Mutating a minibinder against dephospho-CoA kinase

Target, dephospho-CoA kinase from the Patescibacteria group: MKADSIIKIIGITGTNASGKDTVADYLRDKHDFKNYSLSDEIRLEASRRGISHERENLRKLGNEIREKFAPNELAVRATKRILEDKEGKVIVTSIRNPAEIEYLKNNFLNFKLIYVDAPVEMRYERSKARGRVGDGVNLDDFSVAEAKELEGGKTGQQLVACSKLADFSIMNDGSLEKLFEEAENILTKI

Starting minibinder, 64 residues: QPLTEEQYERLFRLFRREKELFSRANADPEAKEEVQREIEEVVSKSPAARKIFEEMRQSYYEEQ

Backbone model:
């Protein structure tokens, strides 16, 4: 189970547009971590099934895999890939289900989870810049819709559950420099 | 013509490697050129492989 305990493995999850991918990119570029994205495993499955890779199709397929196959299935696939590749420093991204976290914790003794969030104002502006906010939707509308999803939506409730399993949290409310300093500080404790 | 499991896995590994190399400012130019050459070696022989690889690439960048 823990034949090789020198693999440094970090999971990254967080709210949409929080900067969680920026943290992952920083660790990859600055510290040579290799990224294993659960979303990429969904893309591979879509290819095998002949499903086009439109955003809605990938979202539905990811939900199908997690709900109908097994809630940890994507983490199982990523773990097999990690072990085959024999990488010493690993990031797992696109984690959205607590069962994925439990699987990773059970298979890697030194697995640590980082949860990244940002103020709703910053997340709104980033989402808008990416074209992910409908015309006429202001900050208040965005905030209410997101709060409703986090409280009552299945996906939102699963993200909240993931946040409760985090070993470290980052509130990305400042400069990029501050974000990277927080990531460096976490690395000293892993 | 459907791809074999090994062909899907090879395309996936090439996709991940290309994405990693081209996201870095300072990635080795020879490594970038090598991965591009390997991708073309695979996709030039199979229209299905080309379509799949281009879909993975496009969907990743659209998500960003």

The site centred on the target helix bearing D40, E41, R43, L44, S47 and R48, flanked by target R28, D32, K34, H53, R81, D85 and R132. The binder met it with its first helix, the following loop and its third helix.

All structures, and all gains, losses and ties reported here, were computed rather than measured. Each design was compared with its parent, the best design up to that point. Mutated positions always belong to the binder, and the target's residues are labelled as such.

Design 1. With Y to Q at position 8 and E to R at position 20, computed binding went down sharply. Q8 still lay against target S47 and R48, adding a hydrogen bond to the S47 backbone. R20 gave up the salt bridge to target K34, plausibly because both are positive, and binder R24 lost its bridge to target D32.

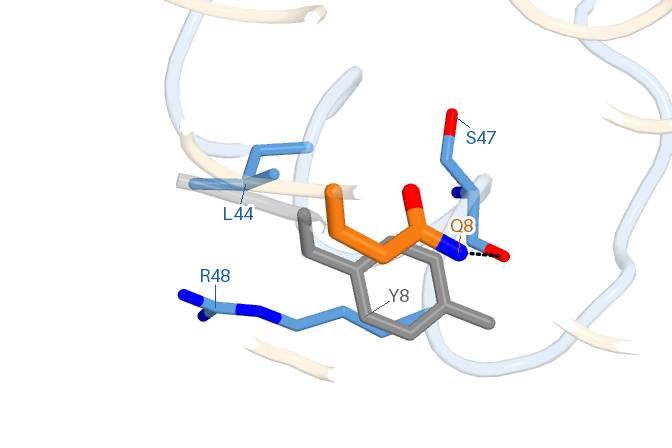
Y to Q at position 8 beside target L44, S47 and R48, with the old side chain gray, the new one orange and target residues blue. In every panel, a dashed line is a polar contact in that particular model; a bond that most other predictions lack is treated as absent in the text.

Design 2. Changing R to M at position 13 and R to A at position 24 was predicted to diminish binding greatly. R13 had paired with target D85, whereas M13 found no stable partner. R24 had bridged to target D32 and hydrogen-bonded to the target R28 backbone; A24 only grazed target D29.

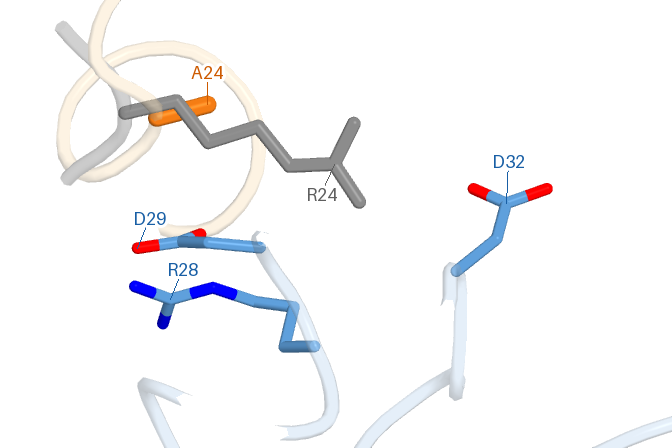
R to A at position 24, with target R28, D29 and D32.

Design 3. Combining E to H at position 5, F to E at position 12 and F to K at position 15 made the design far less likely to bind, by the model. It could not be placed reliably. Charging both phenylalanines probably spoiled their packing on the central target helix, though removing E5, the partner of target R48, may also have hurt.

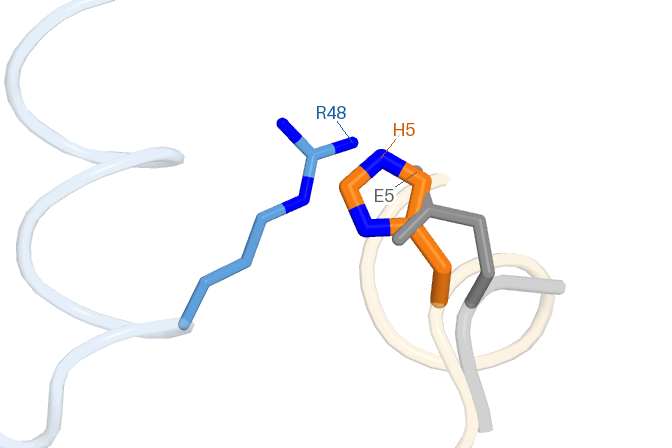
E to H at position 5 near target R48, with the variant overlaid on the parent's pose.

Design 4. With Y to F at position 8, E to D at position 20 and A to K at position 25, computed binding went up. F8 kept the packing on target S47 and R48, and D20 kept the bridge to target K34. K25 added a hydrogen bond from its backbone to target D29, while binder R24 gained one to the target F33 backbone. No mutation could be credited alone, and all three passed into the new parent.

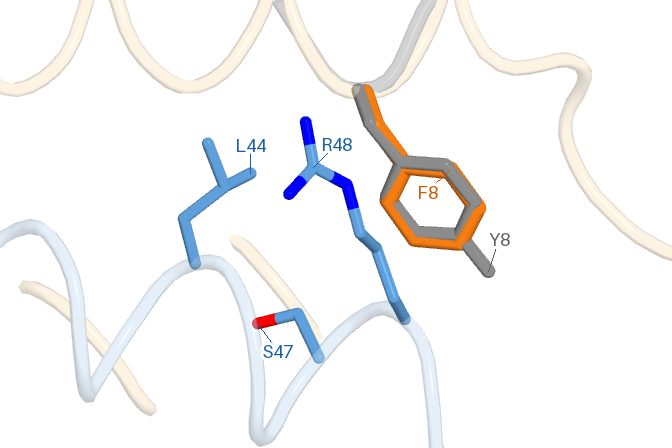
Y to F at position 8, with target L44, S47 and R48.

Design 5. The design carrying F to V at position 15 and Q to Y at position 64 was inferior by the score. V15, presumably too short, lost the packing on target D40 and R43. Y64 exchanged a backbone hydrogen bond to target R130 for glancing contacts, and binder K19 lost its bridge to target D40.

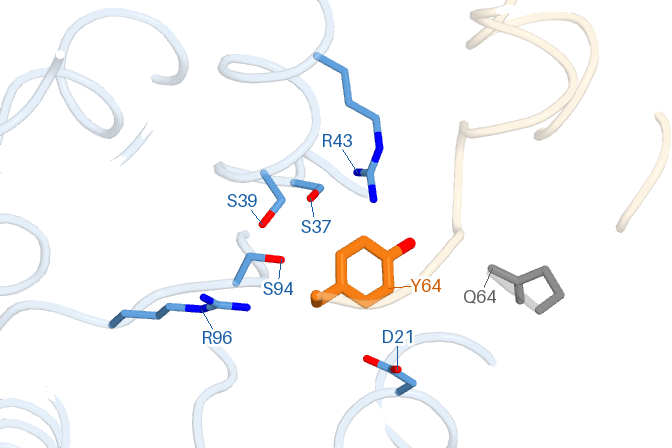
Q to Y at position 64 near target S37, S39, R43 and R96, with the old binder overlaid on the new pose.

Design 6. After R to T at position 24 and S to N at position 59, computed binding fell steeply. The model found no trustworthy arrangement. R24 had held target R28, D32 and F33, and S59 had hydrogen-bonded to target R43, so either change could have removed an anchor.

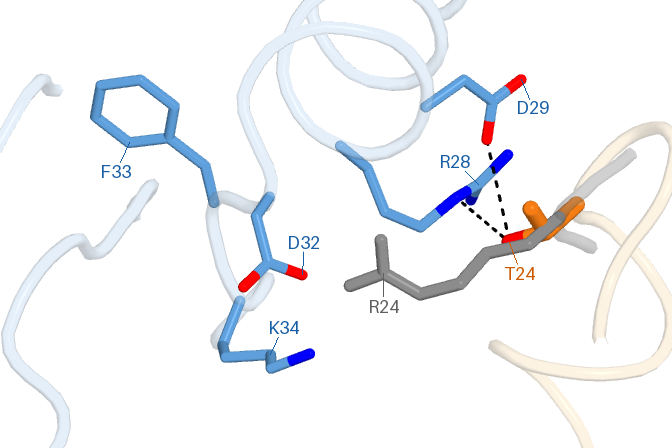
R to T at position 24, with target R28, D29, D32, F33 and K34.

Design 7. Mutating F to Y at position 15 and D to Y at position 20 left a design much less likely to bind, by the model. Y15 gained a hydrogen bond to target D40 but no longer rested on target R43. Y20 lay against target R28 and K34 without the old salt bridge, and may have crowded binder R24, which lost its packing on target R28.

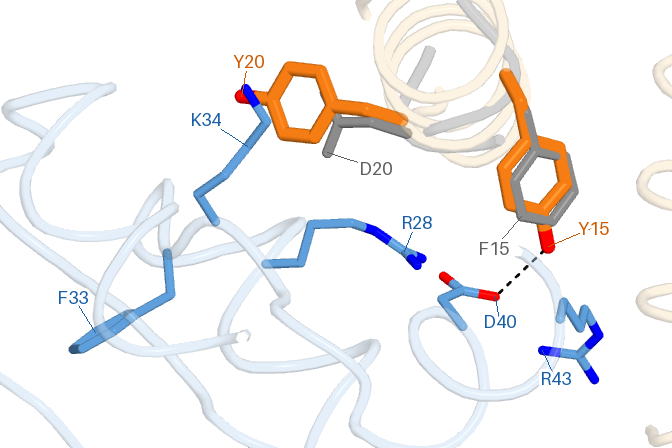
F to Y at position 15 and D to Y at position 20, with target R28, K34, D40 and R43.

Design 8. Together, E to D at position 5, F to Y at position 12 and R to M at position 13 were predicted to diminish binding severely. D5 still paired with target R48, and Y12 kept its packing while adding hydrogen bonds to target E41. Neither M13 nor this parent's R13 had a lasting contact. Binder R16 lost touch with target N35 and R81, but the contacts hardly explained so large a drop.

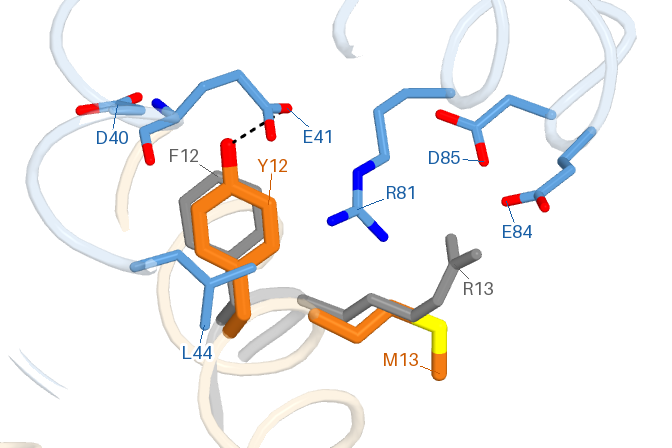
F to Y at position 12 and R to M at position 13, with target E41, L44, R81 and D85.

Design 9. With F to Q at position 8, I to L at position 52 and Q to Y at position 64, the design was far inferior by the score. Q8 hydrogen-bonded to the target S47 backbone but stopped packing on that residue, and binder E5 lost its bridge to target R48. L52 preserved contact with target S47, while Y64 left target R130 for target D21.

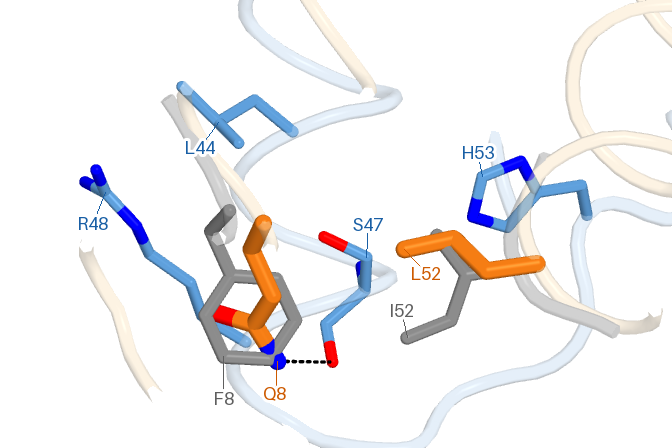
F to Q at position 8 and I to L at position 52, with target L44, S47, R48 and H53.

Design 10. Replacing F with N at position 8 and R with Y at position 16 sent computed binding far down. N8 only brushed the surface F8 had covered, suggesting that a small polar residue suited it poorly. Y16 traded the bridge to target D85 for hydrogen bonds to target S37 and D40, and binder F15 came away from target D40 and R43.

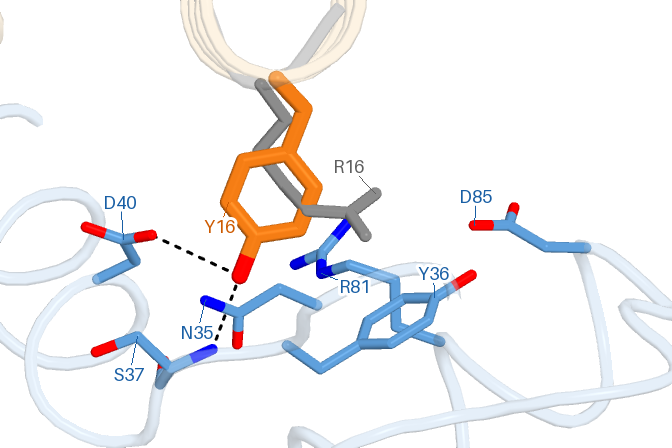
R to Y at position 16, with target Y36, S37, D40, R81 and D85.

Design 11. The mutations F to S at position 15, S to D at position 23 and R to I at position 24 were predicted to diminish binding markedly. D23 formed a salt bridge with target R28. However, S15 lost the phenylalanine's packing, and I24 could supply neither the arginine's hydrogen bonds nor its charge for target D32.

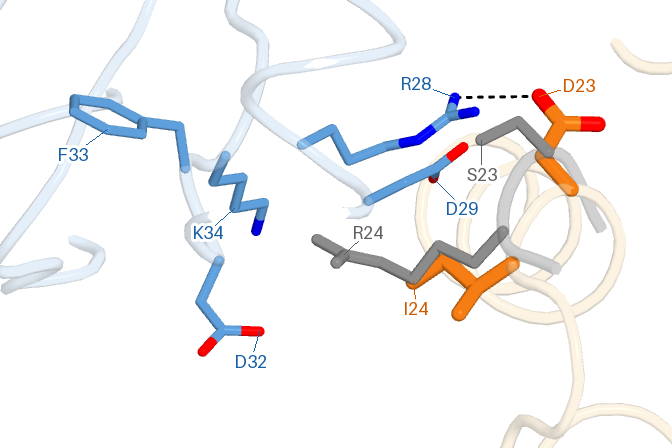
S to D at position 23 and R to I at position 24, with target R28, D29, D32 and F33.

Design 12. With K to N at position 25 and S to M at position 59, the design was much less likely to bind, by the model. Its position on the target was uncertain. K25 had bonded through its backbone, which asparagine also offers, so losing the S59 hydroxyl beside target R43 seemed the likelier cause.

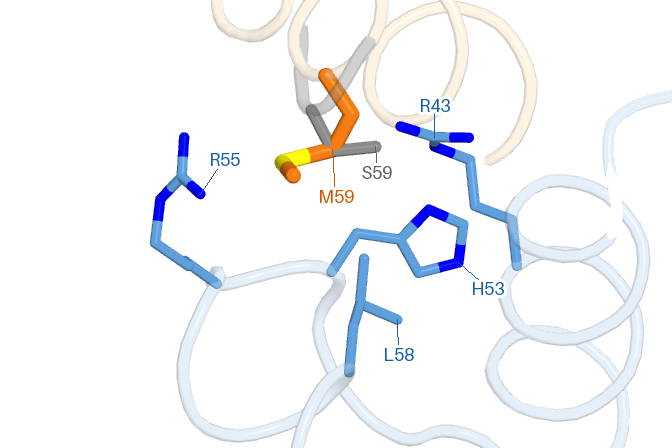
S to M at position 59, with target R43, H53, R55 and L58.

Design 13. Introducing F to Y at position 12, R to P at position 13 and E to K at position 63 gave a far inferior design by the score. Y12 hydrogen-bonded to target E41, but it and binder F15 lost their packing on target D40. Proline probably distorted the helix, and K63 put a positive charge where E63 had paired with target R43.

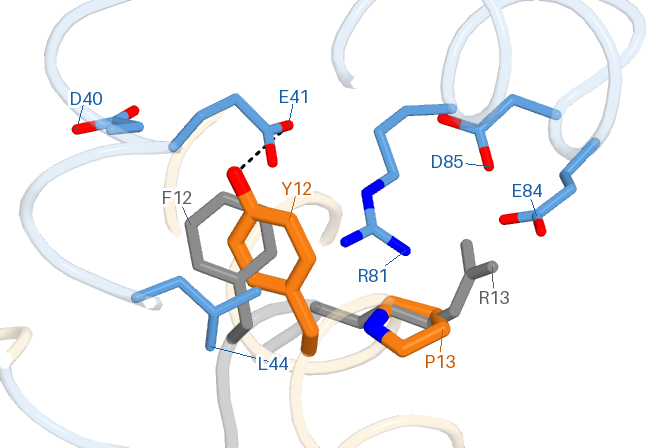
F to Y at position 12 and R to P at position 13, with target D40, E41, L44 and R81.

Design 14. On changing R to N at position 13 and M to K at position 56, computed binding went down heavily. No dependable pose emerged. M56 had rested on target H53, and a lysine there might have been repelled by nearby target R43; asparagine could also have weakened the first helix.

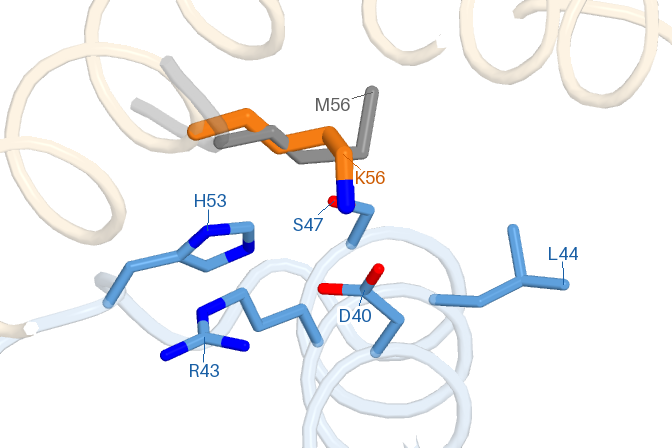
M to K at position 56, with target R43, L44, S47 and H53.

Design 15. The pair R to T at position 16 and Y to W at position 60 was predicted to boost binding. T16 gave up the arginine's contacts with target N35, Y36, R81 and D85 and merely skimmed target D40. W60, like Y60, scarcely met target R43. Binder E62 gained a backbone hydrogen bond to target R55, but binder D20 lost its bridge to target K34. The contacts left the gain unexplained. This design became the parent.

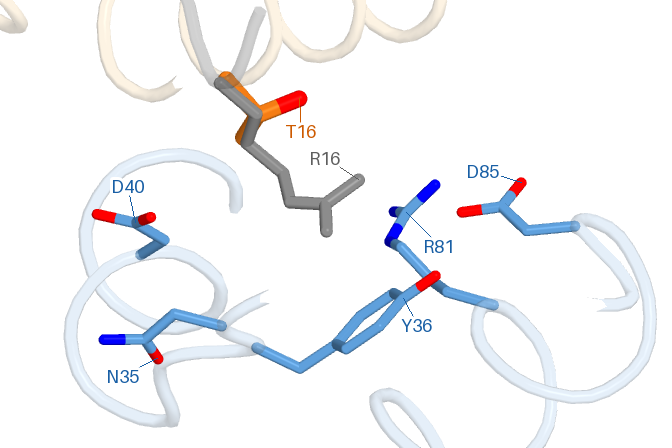
R to T at position 16, with target N35, Y36, D40, R81 and D85.

Design 16. With T to L at position 16 and M to F at position 56, computed binding went down. L16 settled against target D40, and F56 spread across target R43, L44, S47 and H53, although binder I52 lost target S47. Broader contact had not helped, perhaps because the added bulk shifted the helices.

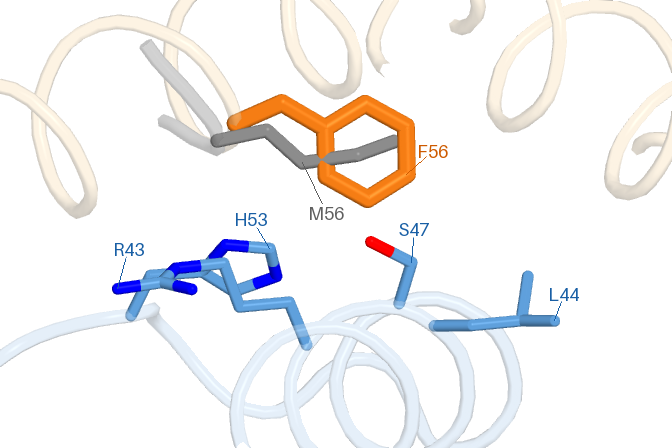
M to F at position 56, with target R43, L44, S47 and H53.

Design 17. Changing F to L at position 8 and E to Q at position 62 left computed binding about level. L8 covered target S47 and R48 and also reached target L44, suggesting that nonpolar packing mattered more than a ring. Q62 kept the backbone hydrogen bond to target R132 but lost that to target R55. The parent was retained.

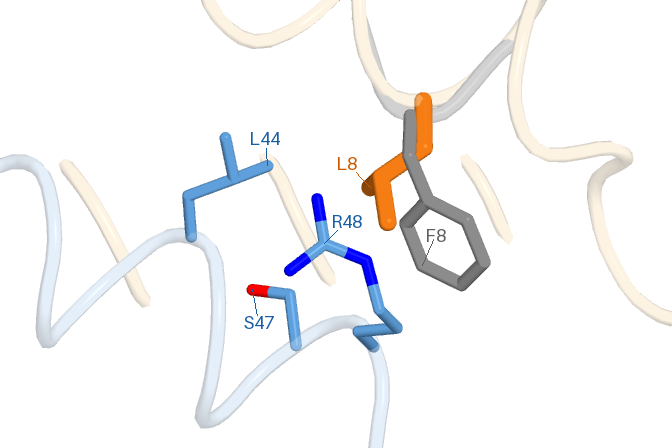
F to L at position 8, with target L44, S47 and R48.

Design 15 was the best overall, with a confidently modelled interface and higher predicted binding than the start. It carried F8, T16, D20, K25 and W60.

Final minibinder: QPLTEEQFERLFRLFTREKDLFSRKNADPEAKEEVQREIEEVVSKSPAARKIFEEMRQSWYEEQ

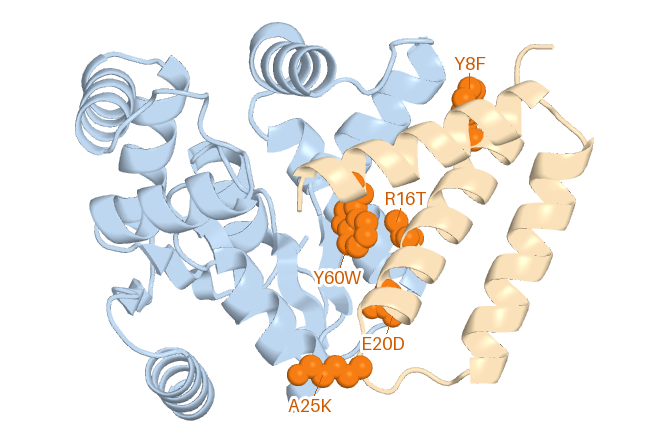
The final complex, with the target pale blue, the binder pale orange and side chains that differ from the start as orange spheres.

Because mutations always came in groups, the preferences of single positions remained inferences. The predictions favored a nonpolar core on the binder: F or L at position 8 against target S47 and R48, F12 over target D40, E41, L44 and R81, and F15 on target D40 and R43. Designs with Q or N at position 8, or any replacement at 12 or 15, fared worse, even when they added hydrogen bonds.

Around that core, the predictions favored keeping binder R24 for target D32 and the nearby backbone, a small hydroxyl at position 59 for target R43, and M56 against target H53. Acidic binder residues E5, E9 and E63 matched target R48, R81 and R43, while binder K19 matched target D40. Binder R13 paired with target E84 and D85 in the final model, and every design replacing it fared far worse. The best design had a small residue at position 16 and an acidic one at 20. The changes to avoid, by these predictions, were charge in the core, proline in the first helix and positive side chains facing the target's own arginines and lysines at positions 20 and 63.